The starting design is a 94-residue minibinder set against a lipocalin-like protein from an unclassified Acidovorax. Structures and binding outcomes throughout are computed predictions, not measurements.

Target sequence: MNRIAYSRWLLAVLCIAPCAQAATPDPALLGCWRATAIVLHTVDGQKLEDRSGRCTLQFKEEQLDSTCRTSHGLATTTYRYQVVRPQVYATTLAGSTVRAEMTTTTREYAYRIEGDQLHTATVAPAAAPAASAATPRTETDATKVPCP

Starting binder sequence: DRLRDLRELVEHPPEDYGQFWAMVDSALEVEKTIHPADGTVTVRIRGRTETLTAAQLRRRIREARGLEAAALFRVYMHAEDLSPREALEALERD

Here is the predicted structure of the unmutated complex.
Amino acid sequence: MNRIAYSRWLLAVLCIAPCAQAATPDPALLGCWRATAIVLHTVDGQKLEDRSGRCTLQFKEEQLDSTCRTSHGLATTTYRYQVVRPQVYATTLAGSTVRAEMTTTTREYAYRIEGDQLHTATVAPAAAPAASAATPRTETDATKVPCP
Amino acid sequence: DRLRDLRELVEHPPEDYGQFWAMVDSALEVEKTIHPADGTVTVRIRGRTETLTAAQLRRRIREARGLEAAALFRVYMHAEDLSPREALEALERD
């Protein structure tokens, strides 16, 4: 009797720490967002803009999925993410269905939520000078949608 | 140097390749069908349709510019089952 109760008490105490980490995700981010505008700035200074609505973002507690319709089928890129300070989350590439030679990179995005609208933008590293123009940047406008 | 833009894409990839390719496909209205038995691919870009062998596709990539070169490069990678670097190396050998 008491051995089972003692073990359950210990497990509950140990689980408190993981539950405290669950307060890291911003509940307003959770769910699915259809990108209504995406602007990509490449390292060579080119700009590519898309308003077609082909991409959907899904924020889970620690995972962000970017899923896009392409002529080659659905392409999904998976990131681990964490809100690292107010209105900023960081991502690290975790996987992709697109064949690519990819380097794991951590990036930060400023985000702003107004009702069912989300805006995100790549944040330059805090110490980076403005002359560091070679860094790729992405800006996204998105609308909240039901998750599949 | 006709391959400069593609070399930059391979050496400095976008942060999300799937998103990049979706954006290219949307801008150019890309469609494709691969014909393994014939060793060809049918590609449609801005309503123009072509059926190309691998050699013809490599030539088209070198002649194209900007997003069209990127779209044909992706078609080449898929048709030949090549990584971006493998595909770039094949183009550079020609």
């Amino acid at each position: 009797m008491n051995r089972i109760a003692y073990s359950r008490w210990l497990l509950a105490v140990l689980c408190i720490a993981p539950c405290a980490q669950a307060a890291t995700p911003d509940p307003a981010l959770l769910g699915c967002w259809r990108a209504t505008a995406i602007v990509l700035h490449t390292v060579d200074g080119q700009k590519l803009e898309d308003r077609s609505g082909r991409c959907t973002l899904q924020f889970k507690e620690e995972q962000l999925d970017s899923t896009c319709r392409t002529s080659h089928g659905l392409a999904t890129t998976t990131y681990r993410y964490q809100v690292v300070r107010p209105q900023v989350y960081a991502t690290t590439l975790a996987g992709s269905t697109v064949r690519a030679e990819m380097t794991t990179t951590t990036r930060e995005y400023a985000y702003r939520i107004e009702g069912d609208q989300l805006h995100t933008a790549t944040v330059a590293p805090a110490a980076a000078p403005a002359a560091s123009a070679a860094t790729p940047r992405t800006e996204t406008d998105a609308t909240k949608v039901p998750c599949p | 140097d006709r391959l400069r833009d593609l070399r930059e894409l391979v050496e400095h990839p976008p942060e999300d390749y799937g998103q990049f390719w979706a954006m290219v496909d949307s801008a150019l209205e890309v469609e494709k069908t691969i014909h393994p038995a014939d060793g060809t691919v049918t590609v449609r870009i801005r309503g123009r349709t072509e059926t190309l062998t691998a050699a013809q596709l490599r030539r088209r990539i070198r002649e194209a510019r900007g997003l069209e070169a990127a779209a044909l490069f992706r078609v080449y990678m898929h048709a030949e089952d090549l990584s971006p670097r493998e595909a770039l190396e094949a183009l550079e050998r020609d």

The binder lays helix 2 across the target's strands, with Q19, F20, A22 and M23 meeting a surface that includes target I38, L40, L48 and C68. In the preceding loop, binder E15 and D16 reach target polar groups, among them S66, Y79 and R107. Binder D25, K32 and H78 engage the target loop bearing S71 and H72, while binder D81 and the start of helix 5 meet target R99 to E101. This design is the current lead until a variant improves on it.

Trial 1 compares the A22S, D81Y variant with the current lead, and its predicted binding is far worse. No reliable pose emerges. Binder A22 rests against target R54 and C68, and binder D81 forms a salt bridge with target R99. Serine adds polarity to the first contact and tyrosine removes the charge from the second, so either could be responsible.

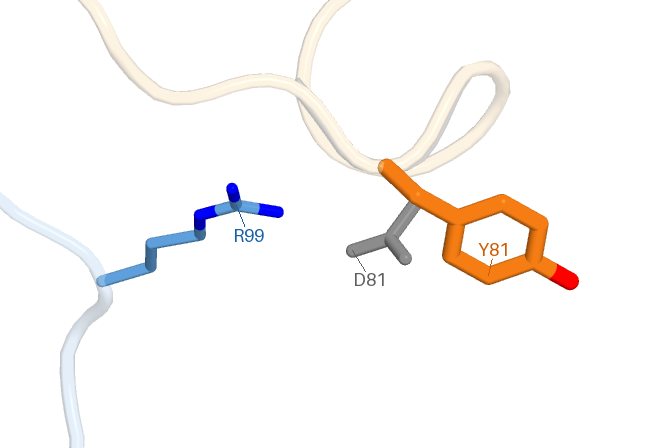
D81Y beside target R99, with the variant laid onto the earlier pose, the old side chain gray, the new one orange and target residues blue. The close-ups each come from a single predicted structure, whose polar contacts are dashed; the text follows the consensus of the predictions, so the two can differ.

With D16E, in trial 2, the binder is predicted to hold the target far more loosely. The aspartate hydrogen-bonds to target S66, T77 and Y79, whereas the glutamate variant cannot be placed with confidence. Since the charge is unchanged, the extra methylene probably carries the carboxylate beyond its partners.

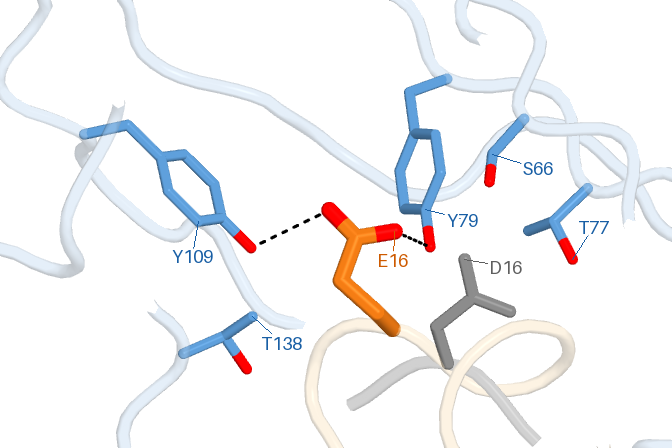
D16E with target S66, T77, Y79, Y109 and T138.

In trial 3, S83T is predicted to be affinity-preserving. Serine grazes target R99 and E101, and threonine grazes only R99. A few contacts lapse elsewhere, including the salt bridge from binder E86 to target R99, without evident cost. The substitution is not kept.

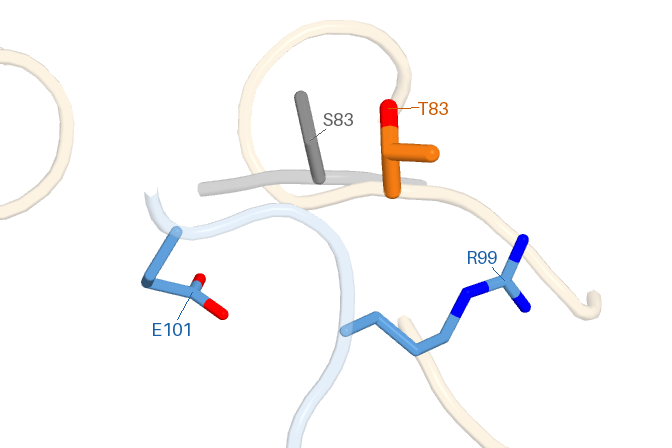
S83T with target R99 and E101.

Computed affinity following S26T, in trial 4, is essentially unchanged. Threonine retains serine's hydrogen bond to target D50 and adds bonds to target S52 and R54. Either small hydroxyl side chain seems to serve, and the current lead keeps serine.

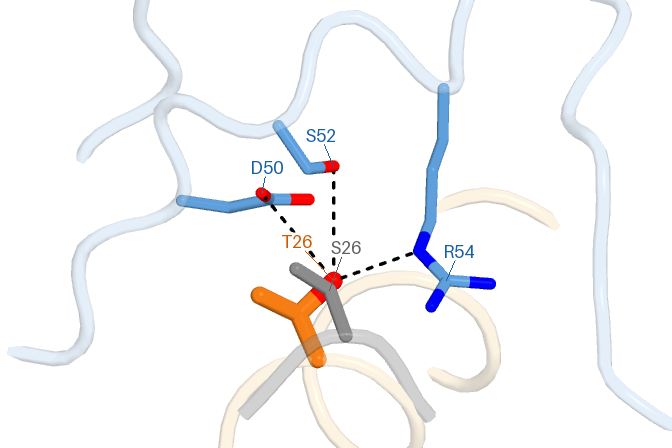
S26T with target D50, S52 and R54.

Trial 5 pairs P13K with K32R, and modelled binding is far worse. Lysine 13 reaches the backbone of target E101, where proline has no lasting contact. Arginine 32 keeps the contacts with target H72 but loses the bond to the target S71 backbone, and binder H78 loses its hydrogen bond to target H72. The cost cannot be divided between the substitutions.

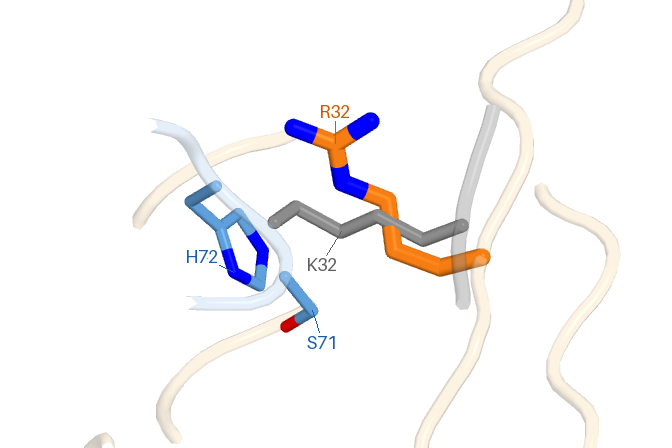
K32R with target S71 and H72.

P13A alone, in trial 6, is expected to bind much more loosely, and it yields no dependable pose. Lost contacts cannot explain this, as the proline makes no persistent ones. Its ring restricts the backbone and may hold the loop in shape for binder E15 and D16, which would also fit the result with lysine.

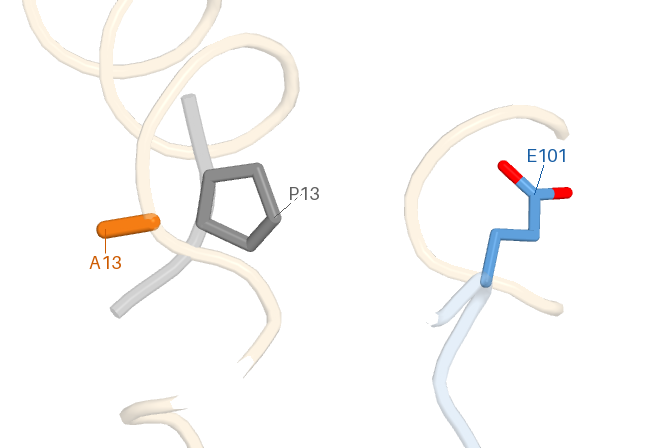
P13A near target E101, with the variant laid onto the earlier pose.

The E15A, R85L variant of trial 7 is predicted to be strongly affinity-lowering, and its placement is uncertain. Alanine cannot reproduce the salt bridge from binder E15 to target R107, or its hydrogen bonds to target Y109 and T138. Leucine likewise forfeits the salt bridge from binder R85 to target E101. Both losses may contribute.

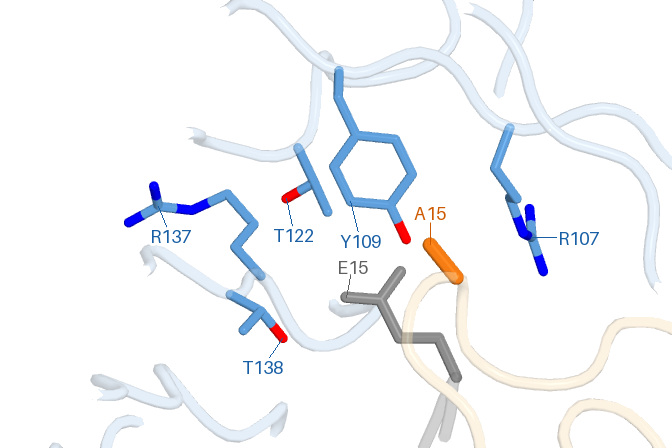
E15A with target R107, Y109, T122, R137 and T138.

Predicted affinity following D16Y and R74W, in trial 8, is far lower. Tyrosine 16 trades the aspartate's hydrogen bonds for packing against target Y79, Y109 and T138. Tryptophan 74 settles against target T70, H72 and V98 and bonds to target S71, whereas arginine only brushes this region. Neither change is isolated, but as with D16E, a larger residue probably fits poorly at position 16.

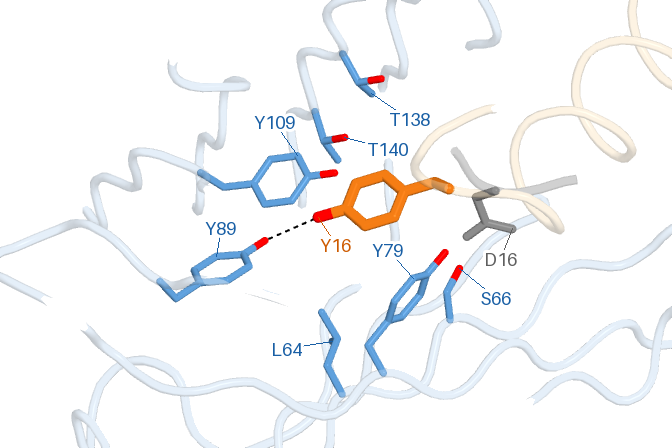
D16Y with target residues including S66, Y79, Y109 and T138.

In trial 9, M23I is judged worse in predicted binding than the current lead. Methionine spreads over target I38, L40, L48, E49 and D50, while isoleucine retains only L48. The shorter, branched side chain apparently cannot span this patch, despite being hydrophobic.

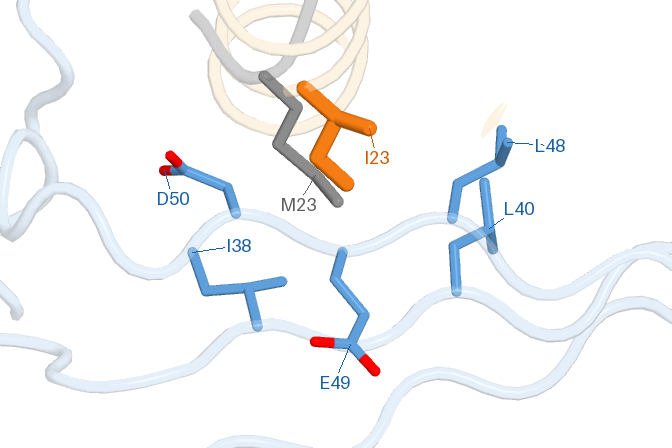
M23I with target I38, L40, L48, E49 and D50.

With V75A, in trial 10, the binder is predicted to hold the target more tightly. Neither side chain has a persistent target contact. Elsewhere, binder Q19 gains a hydrogen bond to target S66, and binder L67 leaves target L48. A smaller residue in helix 4 may let the binder settle differently, though the contacts do not establish a cause. This variant becomes the current lead.

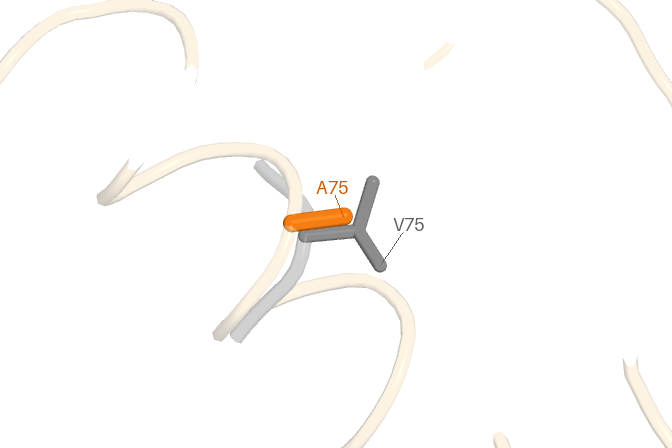
V75A, with no target residue close enough to draw.

In trial 11, Q19H is predicted to be sharply affinity-lowering. Glutamine lies against target I38 and C68 and hydrogen-bonds to target S66. Histidine keeps I38 but exchanges the other two for target C55. A rigid ring seems less suited to this mixed polar and nonpolar site than a flexible amide.

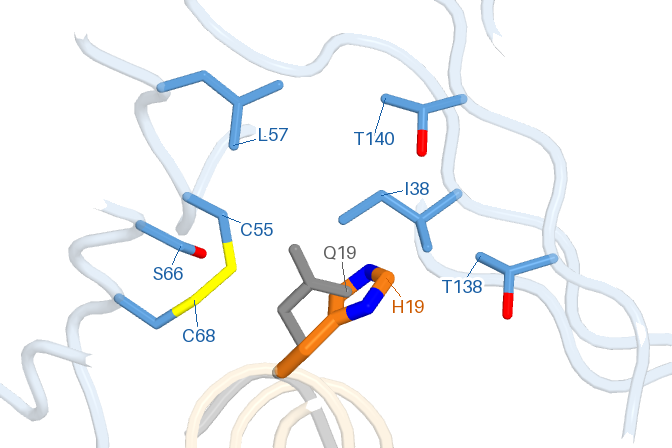
Q19H with target residues including I38, C55, S66 and C68.

Computed affinity following K32V and S83T, in trial 12, is higher. In the current lead, binder K32 rests on target S71 and H72, and valine keeps only H72. Threonine 83 preserves the hydrogen bond that serine now makes to target E101 and adds packing along target R99 to E101. S83T alone was neutral on the earlier background, so the gain could reflect K32V, the combination or the presence of V75A. Both substitutions enter the current lead.

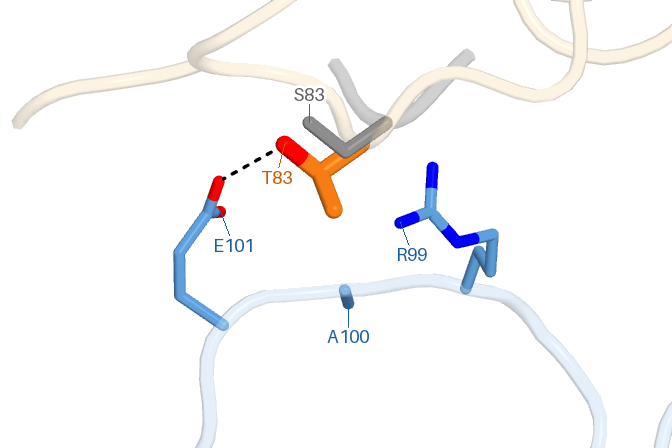
S83T with target R99, A100 and E101.

Trial 13 sets M23Y with V32I against the current lead, and modelled binding is worse. Tyrosine 23 loses methionine's contact with target L40, and isoleucine 32 shifts from target H72 to S71. Hydrogen bonds from binder S26 to target D50 and from binder H78 to target H72 also disappear. Either substitution could be disturbing the fit.

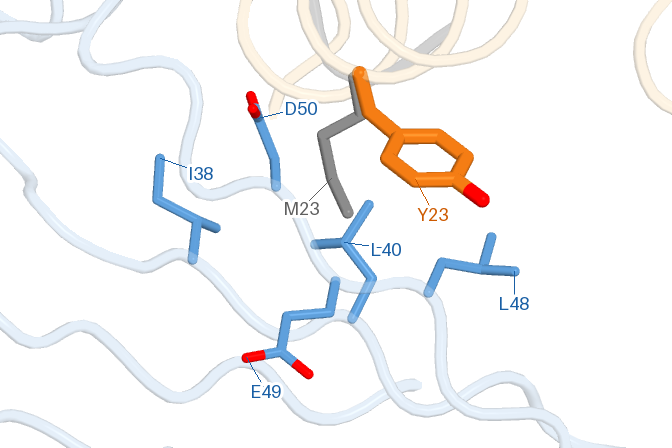
M23Y with target I38, L40, L48, E49 and D50.

With D81N, in trial 14, the binder is expected to hold the target more loosely. Aspartate makes a salt bridge and a backbone hydrogen bond with target R99, which asparagine scarcely reaches. Because the two side chains are similar in size, the negative charge is the likely requirement, consistent with the variant carrying D81Y.

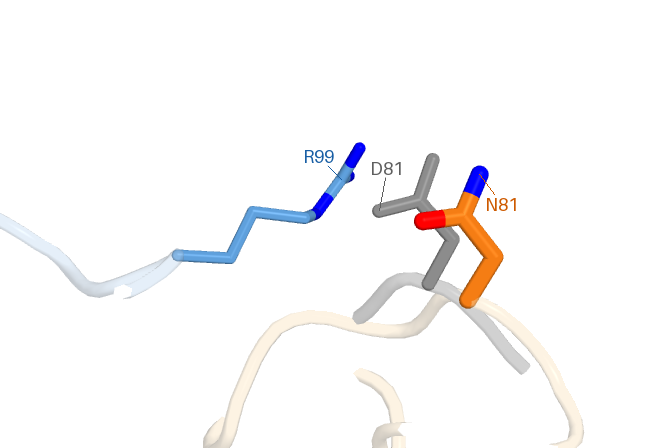
D81N with target R99.

In trial 15, R85E is predicted to be affinity-lowering. Binder R85 makes a backbone hydrogen bond with target E101 in the current lead, whereas glutamate has no sustained target contact. Repulsion from that acidic residue may loosen this end of the interface. Binder E15 also loses its bonds to target T122 and T138.

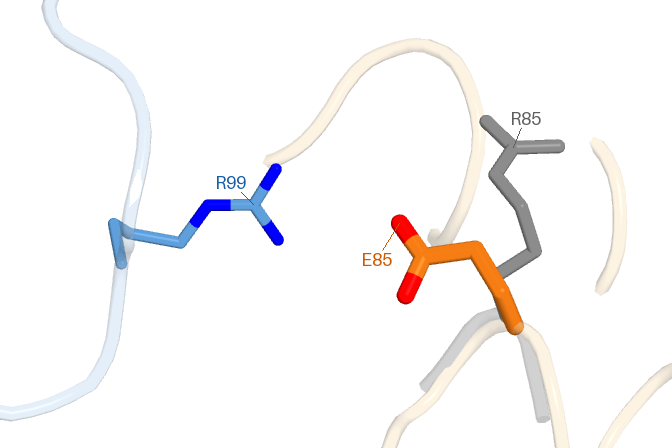
R85E near target R99, with the old binder laid onto the new pose.

Predicted affinity following A22D, in trial 16, is far lower, and no trustworthy pose is found. Alanine fits against target R54 and C68. Although aspartate might be expected to pair with that arginine, the site probably has little room for a larger, polar group, which also fits the variant carrying A22S.

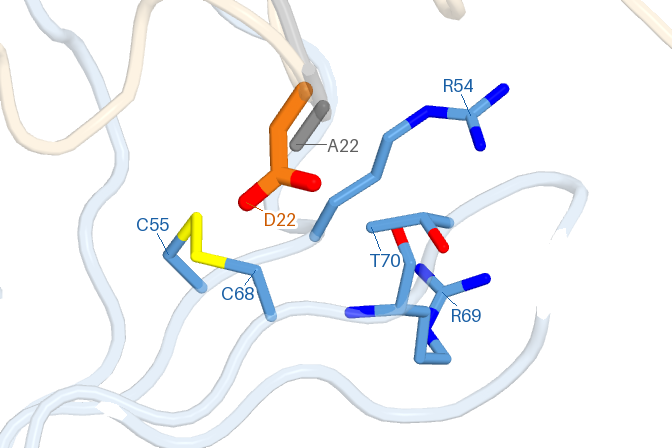
A22D with target R54, C55, C68, R69 and T70, the variant laid onto the earlier pose.

Trial 17 combines T33E with A70F, and predicted binding is better. Neither position holds a target contact before or after. Binder D16 gains packing on target T77 but loses its bond to target Y79, and binder A22 leaves target R54. These shifts do not explain the gain, which may arise within the binder's own fold. Both substitutions are carried forward.

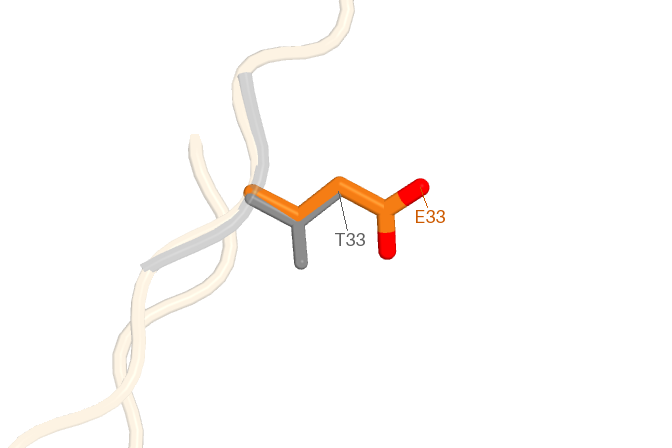
T33E, with no target residue close enough to draw.

The best design overall carries K32V, T33E, A70F, V75A and S83T. It has a confidently modelled interface and far better predicted binding than the start.

Final binder sequence: DRLRDLRELVEHPPEDYGQFWAMVDSALEVEVEIHPADGTVTVRIRGRTETLTAAQLRRRIREARGLEAFALFRAYMHAEDLTPREALEALERD

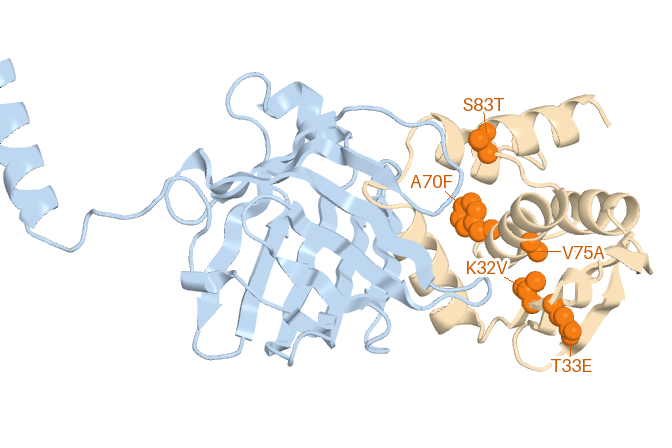
The final complex, with the target pale blue, the binder pale orange and side chains that differ from the start shown as orange spheres.

Against this target, the predictions favor an acidic binder loop preceded by P13, with E15 facing target R107 and Y109 and the short D16 bonding to target S66 and T77. On binder helix 2, they favor a flexible glutamine at 19, a small alanine at 22 against target C68, and methionine at 23 across target I38, L40 and L48. Serine or threonine at binder position 26 suits target D50. At the other end, they favor a negative charge at binder position 81 for target R99, and arginine over glutamate at 85 near target E101.

Binder V32 by target H72 and binder T83 along target R99 to E101 are favored as a pair, and positions outside the interface (33 and 70 together, and 75) also offer predicted gains. The predictions argue against replacing binder P13, enlarging D16, placing a ring at 19, charging position 22, branching position 23 or neutralizing D81.